Tuning an antibody against a plant yippee-like protein, step by step

The target is Protein yippee-like from Mesangiospermae, or possibly one domain of it: MAEVVGPRIYSCYNCRNHVCLHDDIISKAFQGRHGRAFLFSHAMNIVVGPKEDRQLMTGLHTVADIYCGDCREVLGWKYERAYEETQKYKEGKFIFEKSKITKENW

The starting binder is an antibody Fv: VH: EVQLVQSGAEVKKPGASVKVSCKASGYTFTGGAMYWVRQAPGQGLEWIGEIITELEITNFNEKFKSRATLTVDTSTSTAYLELSSLRSEDTAVYYCARLGAPYYWGQGTLVTVSS VL: DIQMTQSPSSLSASVGDRVTITCKASQNIQTLLAWFQQKPGKAPKGLIYSATRLQSGVPSRFSGSGSGTDFTLTISSLQPEDFATYYCQQSASVPITFGQGTKVEIK

The site is mostly loops: Asn14 to His18, Arg33, His34, Asn45, Pro50, and Gly69 to Val74. Strands contribute Ile46, Val47, Glu52, Asp65 and Tyr67, and a helix adds Lys100. Antibody residues carry H: or L: for the heavy or light chain and are numbered sequentially along each; unprefixed residues belong to the target.

Every structure and binding effect here is computed, not measured, and may be mistaken. Each step mutates the current lead, the best design so far, and is compared with it.

Step 1. L:Q30V replaces a polar glutamine in CDR-L1 with a short, hydrophobic valine. The starting design has no reliable docked position, so L:Gln30 has no known partners. Our model suggests that the mutation hinders recognition of the target. The variant cannot be placed reliably either, leaving no contacts to explain the drop, and the starting design remains the current lead.

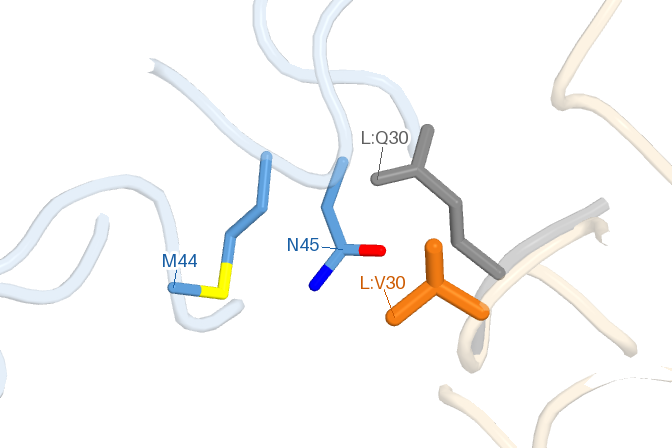
L:Q30V near Met44 and Asn45, with the old side chain gray, the new one orange and target residues blue. Each close-up shows one of several predicted models, with close polar atoms joined by dashes; the description keeps to bonds found in a majority of the models.

Step 2. L:S91T adds a methyl group to a CDR-L3 serine, whose partners are likewise unknown. The predicted interface is likely better than the current lead's, and the mutation is kept. The antibody now settles into a defined pose, where L:Thr91 hydrogen bonds to the backbone of Gly69 and uses its own backbone to bond with Arg72. Threonine retains the hydroxyl but moves less freely, which may help hold it against this loop.

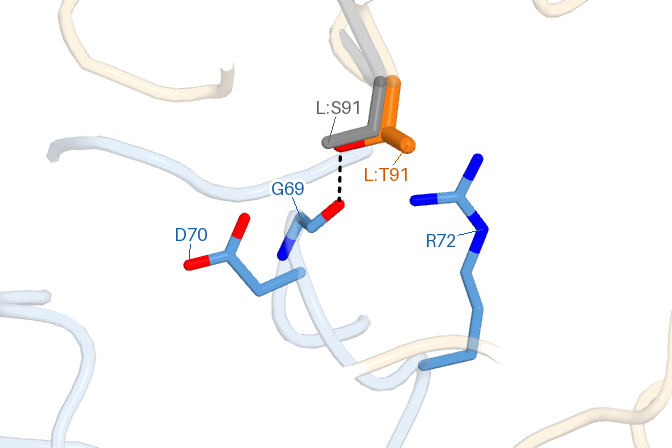
L:S91T with Gly69, Asp70 and Arg72.

Step 3. L:A92V enlarges the next CDR-L3 residue, an alanine that only grazes Val47. Following this mutation, the antibody is predicted to bind more weakly, so alanine stays. The model loses its clear pose. A valine beside Val47 sounds like a natural hydrophobic match, but branching so near the backbone may be awkward here.

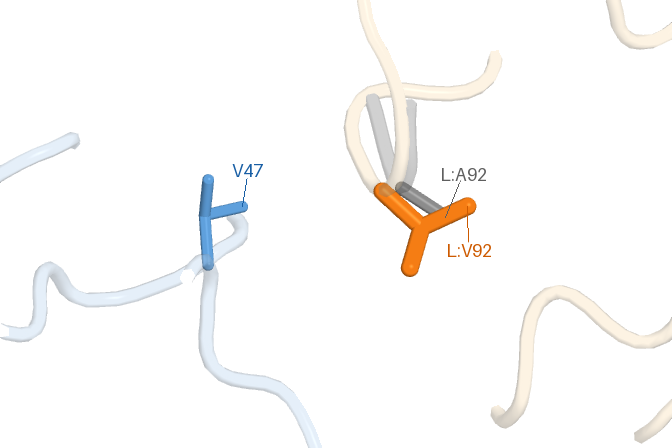
L:A92V beside Val47.

Step 4. L:A92R swaps that same alanine, lightly touching Val47, for a long, positively charged arginine. The predicted verdict is an improvement, and this becomes the current lead. L:Arg92 brushes Ile46 and Val47. Elsewhere, L:Thr91 gains a hydrogen bond to Asp70, L:Arg53 moves from Arg16 to His18, and H:Leu55 leaves Tyr67. Size alone evidently was not valine's problem: arginine is slim near the backbone and can bend away. Its own contacts are slight, so the benefit may come from the surrounding adjustments.

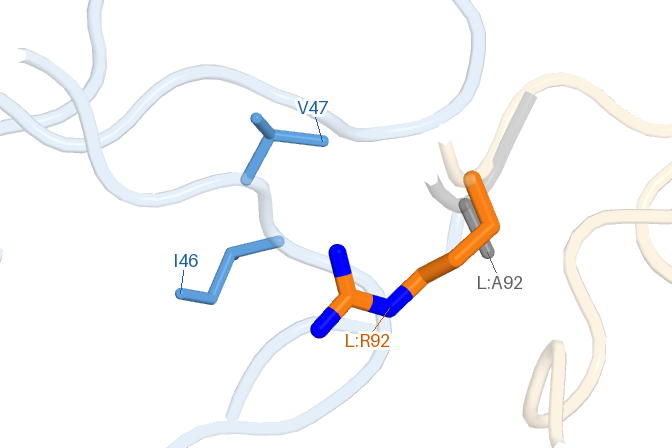
L:A92R with Ile46 and Val47.

Step 5. H:A101F puts an aromatic ring in CDR-H3, where alanine skims Asn14 and Cys15. Our model suggests that recognition is essentially unaffected, and the current lead stands. H:Phe101 rests against Cys15, so there seems to be room for a ring but little reward for it.

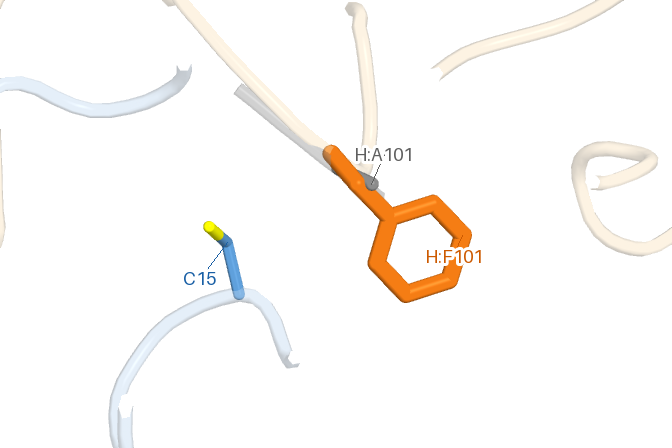
H:A101F next to Cys15.

Step 6. L:L32V shortens a CDR-L1 leucine that nestles against Asn45, Gly69 and Asp70. The modelled interface is likely far worse than the current lead's, and leucine stays. No dependable pose remains. Leucine spans two separate stretches of the target, and valine probably lacks the reach to do so.

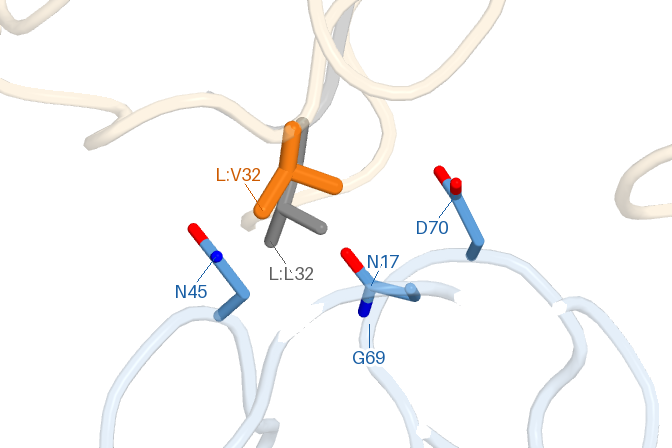
L:L32V among Asn17, Asn45, Gly69 and Asp70.

Step 7. L:L32Y tries a larger residue in place of the leucine lying on Asn45, Gly69 and Asp70. With tyrosine, the antibody is expected to bind much more weakly, and the mutation is dropped. Again the docking is uncertain. A rigid ring may not fit against Gly69, where the target's backbone is close at hand. The position appears sensitive to size in both directions.

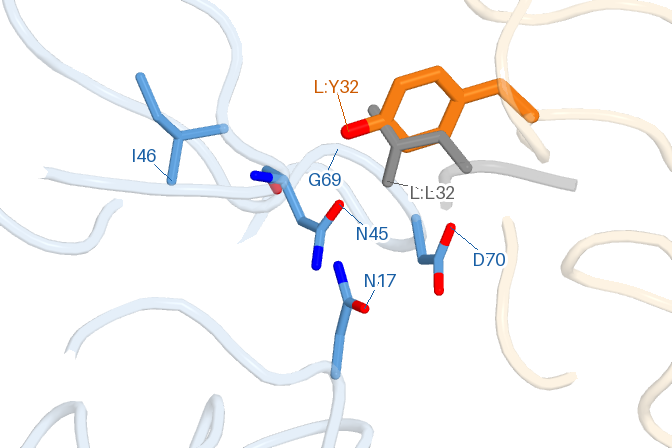
L:L32Y among Asn17, Asn45, Ile46, Gly69 and Asp70.

Step 8. L:L32V returns, paired with L:I96T in CDR-L3. The leucine contacts the same three residues, while L:Ile96 just reaches Arg72. The computed verdict is far worse, and neither mutation is kept. The complex has no settled arrangement. L:L32V did this by itself, so we learn only that the smaller, more polar threonine does not rescue it.

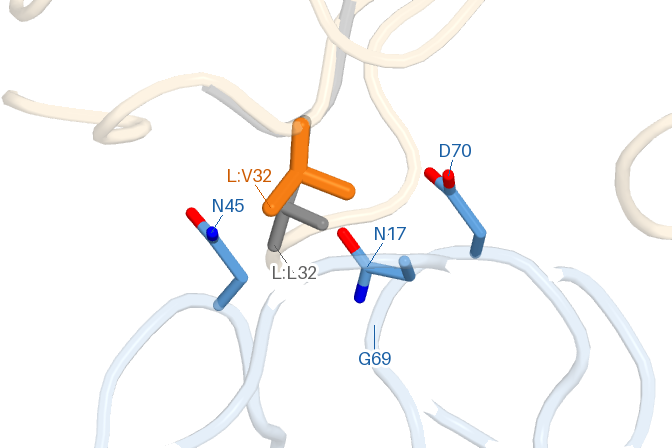
L:L32V from the double mutant, with Asn17, Asn45, Gly69 and Asp70.

Step 9. L:L32S comes with the framework mutation L:Y49H. The first removes the leucine from Asn45, Gly69 and Asp70; the second replaces a tyrosine in glancing contact with Cys15, Arg16 and Asp70. Our model suggests that the pair severely hinders recognition, so the current lead is unchanged. The variant finds no convincing pose. Losing leucine's bulk is a plausible cause, though histidine's share cannot be separated.

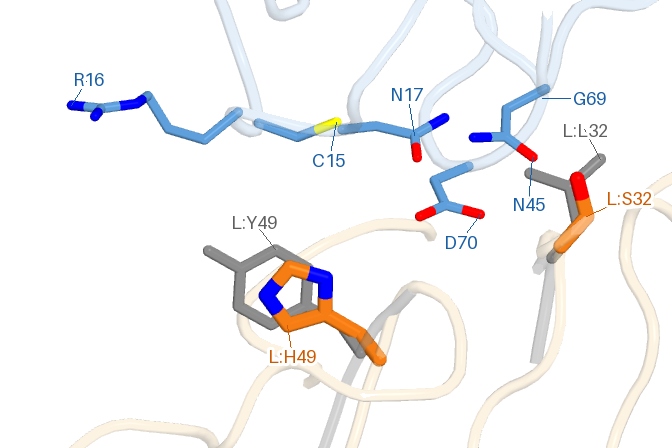
L:L32S and L:Y49H with Cys15, Arg16, Asn17, Asn45, Gly69 and Asp70.

Step 10. L:Q30N and L:P95V change two light-chain loops. In the current lead, L:Gln30 lies against Asn45 and hydrogen bonds to its backbone, while L:Pro95 in CDR-L3 has no lasting target contact. The predicted interface is likely better, and both mutations carry forward. L:Asn30 touches Asn45 only lightly, and L:Val95 still has no steady partner. Nearby, however, the backbones of L:Ser93 and L:Val94 gain hydrogen bonds to Arg72, while L:Thr31 loses its bonds to Asn45 and L:Thr91 its bond to Asp70. Removing proline may let CDR-L3 reshape around Arg72, and asparagine keeps an amide that valine lacked in step 1. Neither mutation can be credited alone.

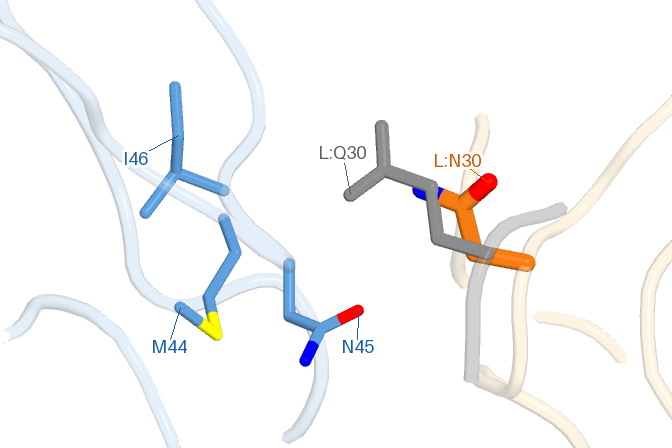
L:Q30N with Met44, Asn45 and Ile46.

Step 11. H:I57R and H:N59F both enlarge CDR-H2 residues. H:Ile57 makes marginal contact with Tyr67, and H:Asn59 has no consistent partner. Following these mutations, the antibody is predicted to bind more strongly, giving a new current lead. H:Arg57 lies against Pro50, and H:Phe59 against Pro50 and Tyr67. H:Glu54 also gains contact with Val74, and L:Val94 with Val47. In exchange, H:Arg98 loses a hydrogen bond to Asn14's backbone, and L:Arg53 loses its His18 contact and a salt bridge with Glu104. Proline and tyrosine rings make good surfaces for an aromatic group or arginine's long chain, so covering them plausibly explains the pair's gain.

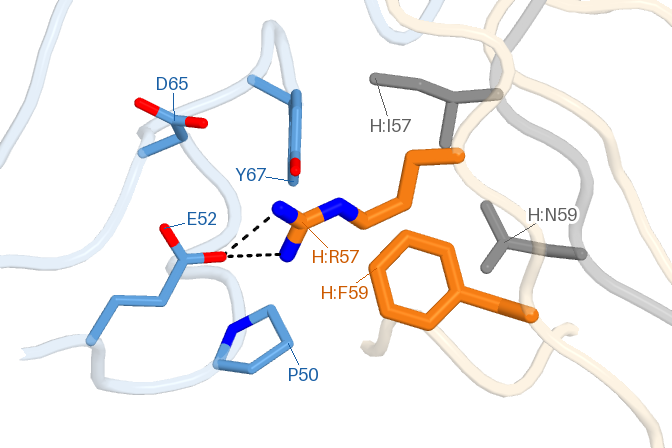
H:I57R and H:N59F with Pro50, Glu52, Asp65 and Tyr67.

Step 12. H:L99I moves the branch point of a CDR-H3 leucine that sits against Cys71 and Arg72. The model calls it about even, and leucine is retained. H:Ile99 keeps the Arg72 contact but not Cys71, and H:Ala33 loses its backbone hydrogen bond with Cys71. Either hydrophobic shape seems adequate, perhaps because both cover Arg72.

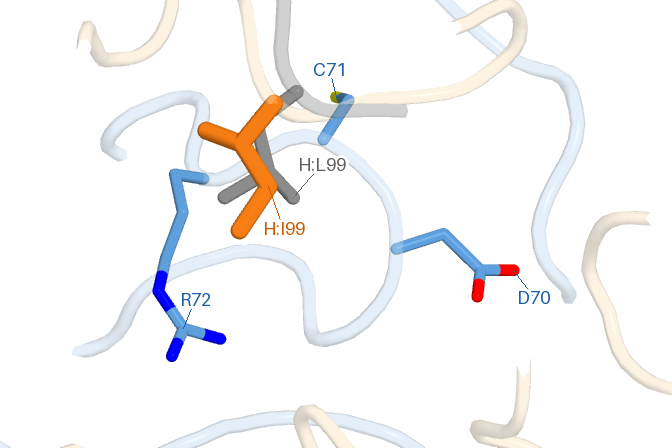
H:L99I with Asp70, Cys71 and Arg72.

Step 13. H:E50D and H:L55E alter CDR-H2. H:Glu50 lies along Arg72 and forms a salt bridge with it, while H:Leu55 rests on Val74. Our model suggests that the pair hinders recognition, and both are discarded. H:Asp50 preserves both interactions, but H:Glu55 trades a hydrophobic contact for a negative charge close to Glu73. Its neighbor H:Glu54 loses its links to His34, Val74 and Lys100. New contacts from H:Arg57 to Tyr67, H:Phe59 to Arg72 and L:Arg53 to Glu104 do not compensate. Repulsion at H:Glu55 is the likelier cause, though it is not tested alone.

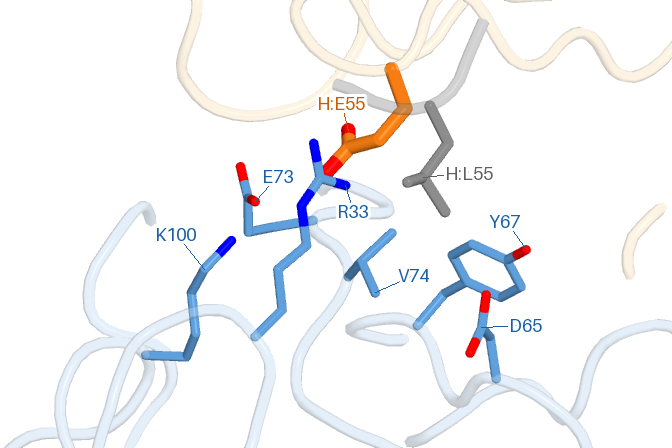
H:L55E with Arg33, Asp65, Tyr67, Glu73, Val74 and Lys100.

Step 14. H:G32E gives a side chain to a CDR-H1 glycine whose backbone hydrogen bonds to Glu73. Alongside it, H:I52L reshapes a CDR-H2 residue touching Tyr67 and Arg72. The modelled interface is likely far worse, so the current lead holds. The pose shifts. H:Leu52 keeps both partners, but H:Glu32 loses the Glu73 bond and merely brushes Asn14. H:Ala33 lets go of Cys71 and Arg72, and H:Glu54 of His34. Added bulk and negative charge beside Glu73 may push the loop away, although the leucine could contribute.

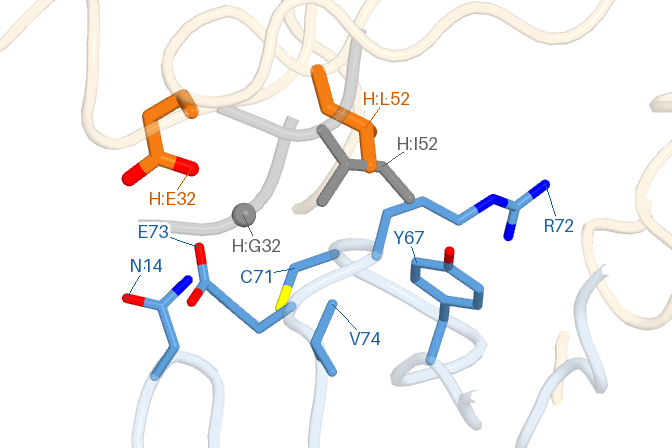
H:I52L and H:G32E with Asn14, Tyr67, Cys71, Arg72, Glu73 and Val74.

Step 15. L:L32T puts a small, polar residue in place of the leucine, which now contacts Asn45 and Gly69. The antibody is expected to bind more weakly with this mutation, and leucine remains. L:Thr32 touches Gly69 but no longer Asn45, consistent with the idea that reach matters. The drop is milder than with valine, but the current lead has changed since, so the two are not directly comparable.

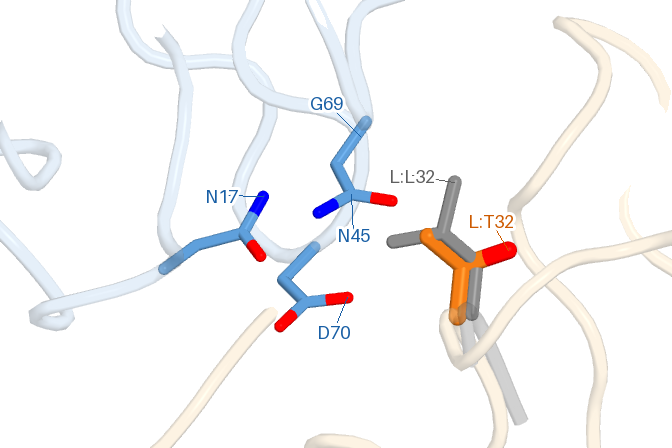
L:L32T among Asn17, Asn45, Gly69 and Asp70.

Step 16. H:G32D replaces the glycine bonded to Glu73, and L:V94L lengthens the CDR-L3 valine resting on Val47. The predicted verdict is far worse, and neither is adopted. The model can no longer place the antibody with confidence. As in step 14, an acidic side chain at H:Gly32's position accompanies a large loss, which suggests crowding or repulsion, but the second mutation again prevents a firm assignment.

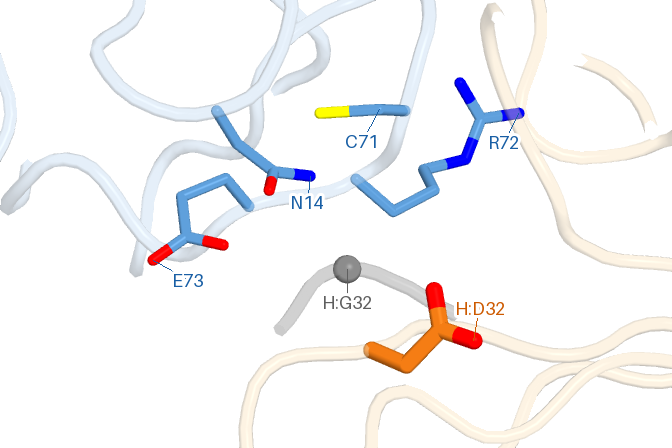
H:G32D laid onto the earlier design's pose, with Asn14, Cys71, Arg72 and Glu73.

The best design overall comes from step 11 and carries L:Q30N, L:S91T, L:A92R, L:P95V, H:I57R and H:N59F. It is predicted to be far better than the start, with a confidently modelled interface.

Its sequence is: VH: EVQLVQSGAEVKKPGASVKVSCKASGYTFTGGAMYWVRQAPGQGLEWIGEIITELERTFFNEKFKSRATLTVDTSTSTAYLELSSLRSEDTAVYYCARLGAPYYWGQGTLVTVSS VL: DIQMTQSPSSLSASVGDRVTITCKASQNINTLLAWFQQKPGKAPKGLIYSATRLQSGVPSRFSGSGSGTDFTLTISSLQPEDFATYYCQQTRSVVITFGQGTKVEIK

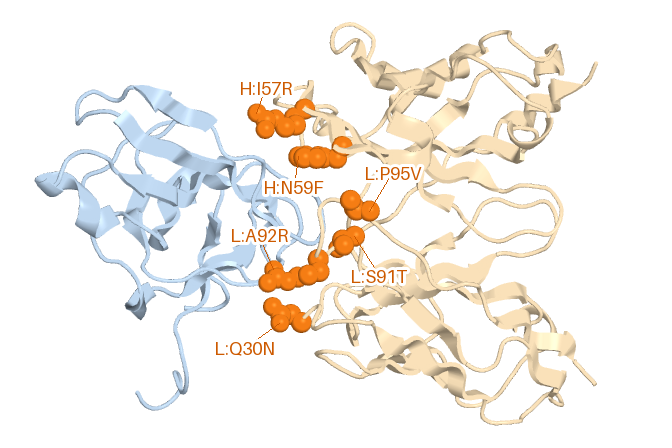
The final complex, with the target pale blue, the binder pale orange and side chains that differ from the start as orange spheres.

So what does this target want? Above all, the predictions favor a close grip on the Gly69 to Val74 loop, centered on Arg72. That arginine takes a salt bridge from acidic H:Glu50, hydrophobic cover from H:Ala33, H:Ile52 and H:Leu99, and backbone hydrogen bonds from L:Thr91 and L:Ser93. Around it, L:Thr91 bonds to Gly69, L:Ser50 to Asp70, and the backbones of H:Ala33 and H:Gly32 to Cys71 and Glu73.

On the light-chain side, the predictions favor a mid-sized hydrophobic residue, L:Leu32, spanning Asn45 and Gly69. In the final model, polar L:Asn30 hydrogen bonds to Asn45, long L:Arg92 and L:Arg53 reach the backbones of Ile46 and Arg16, and L:Val94 meets Val47. On the heavy-chain side, they favor large side chains over Pro50 and Tyr67, supplied together by H:Arg57 and H:Phe59, and hydrophobic H:Leu55 on Val74. H:Glu54 sits near Glu73 but has His34 and Lys100 as partners.

The predictions disfavor smaller or aromatic replacements for L:Leu32, and valine in place of L:Gln30 or L:Ala92. With less certainty, since those mutations came in pairs, they also argue against new acidic residues near Glu73, at H:Gly32 or H:Leu55.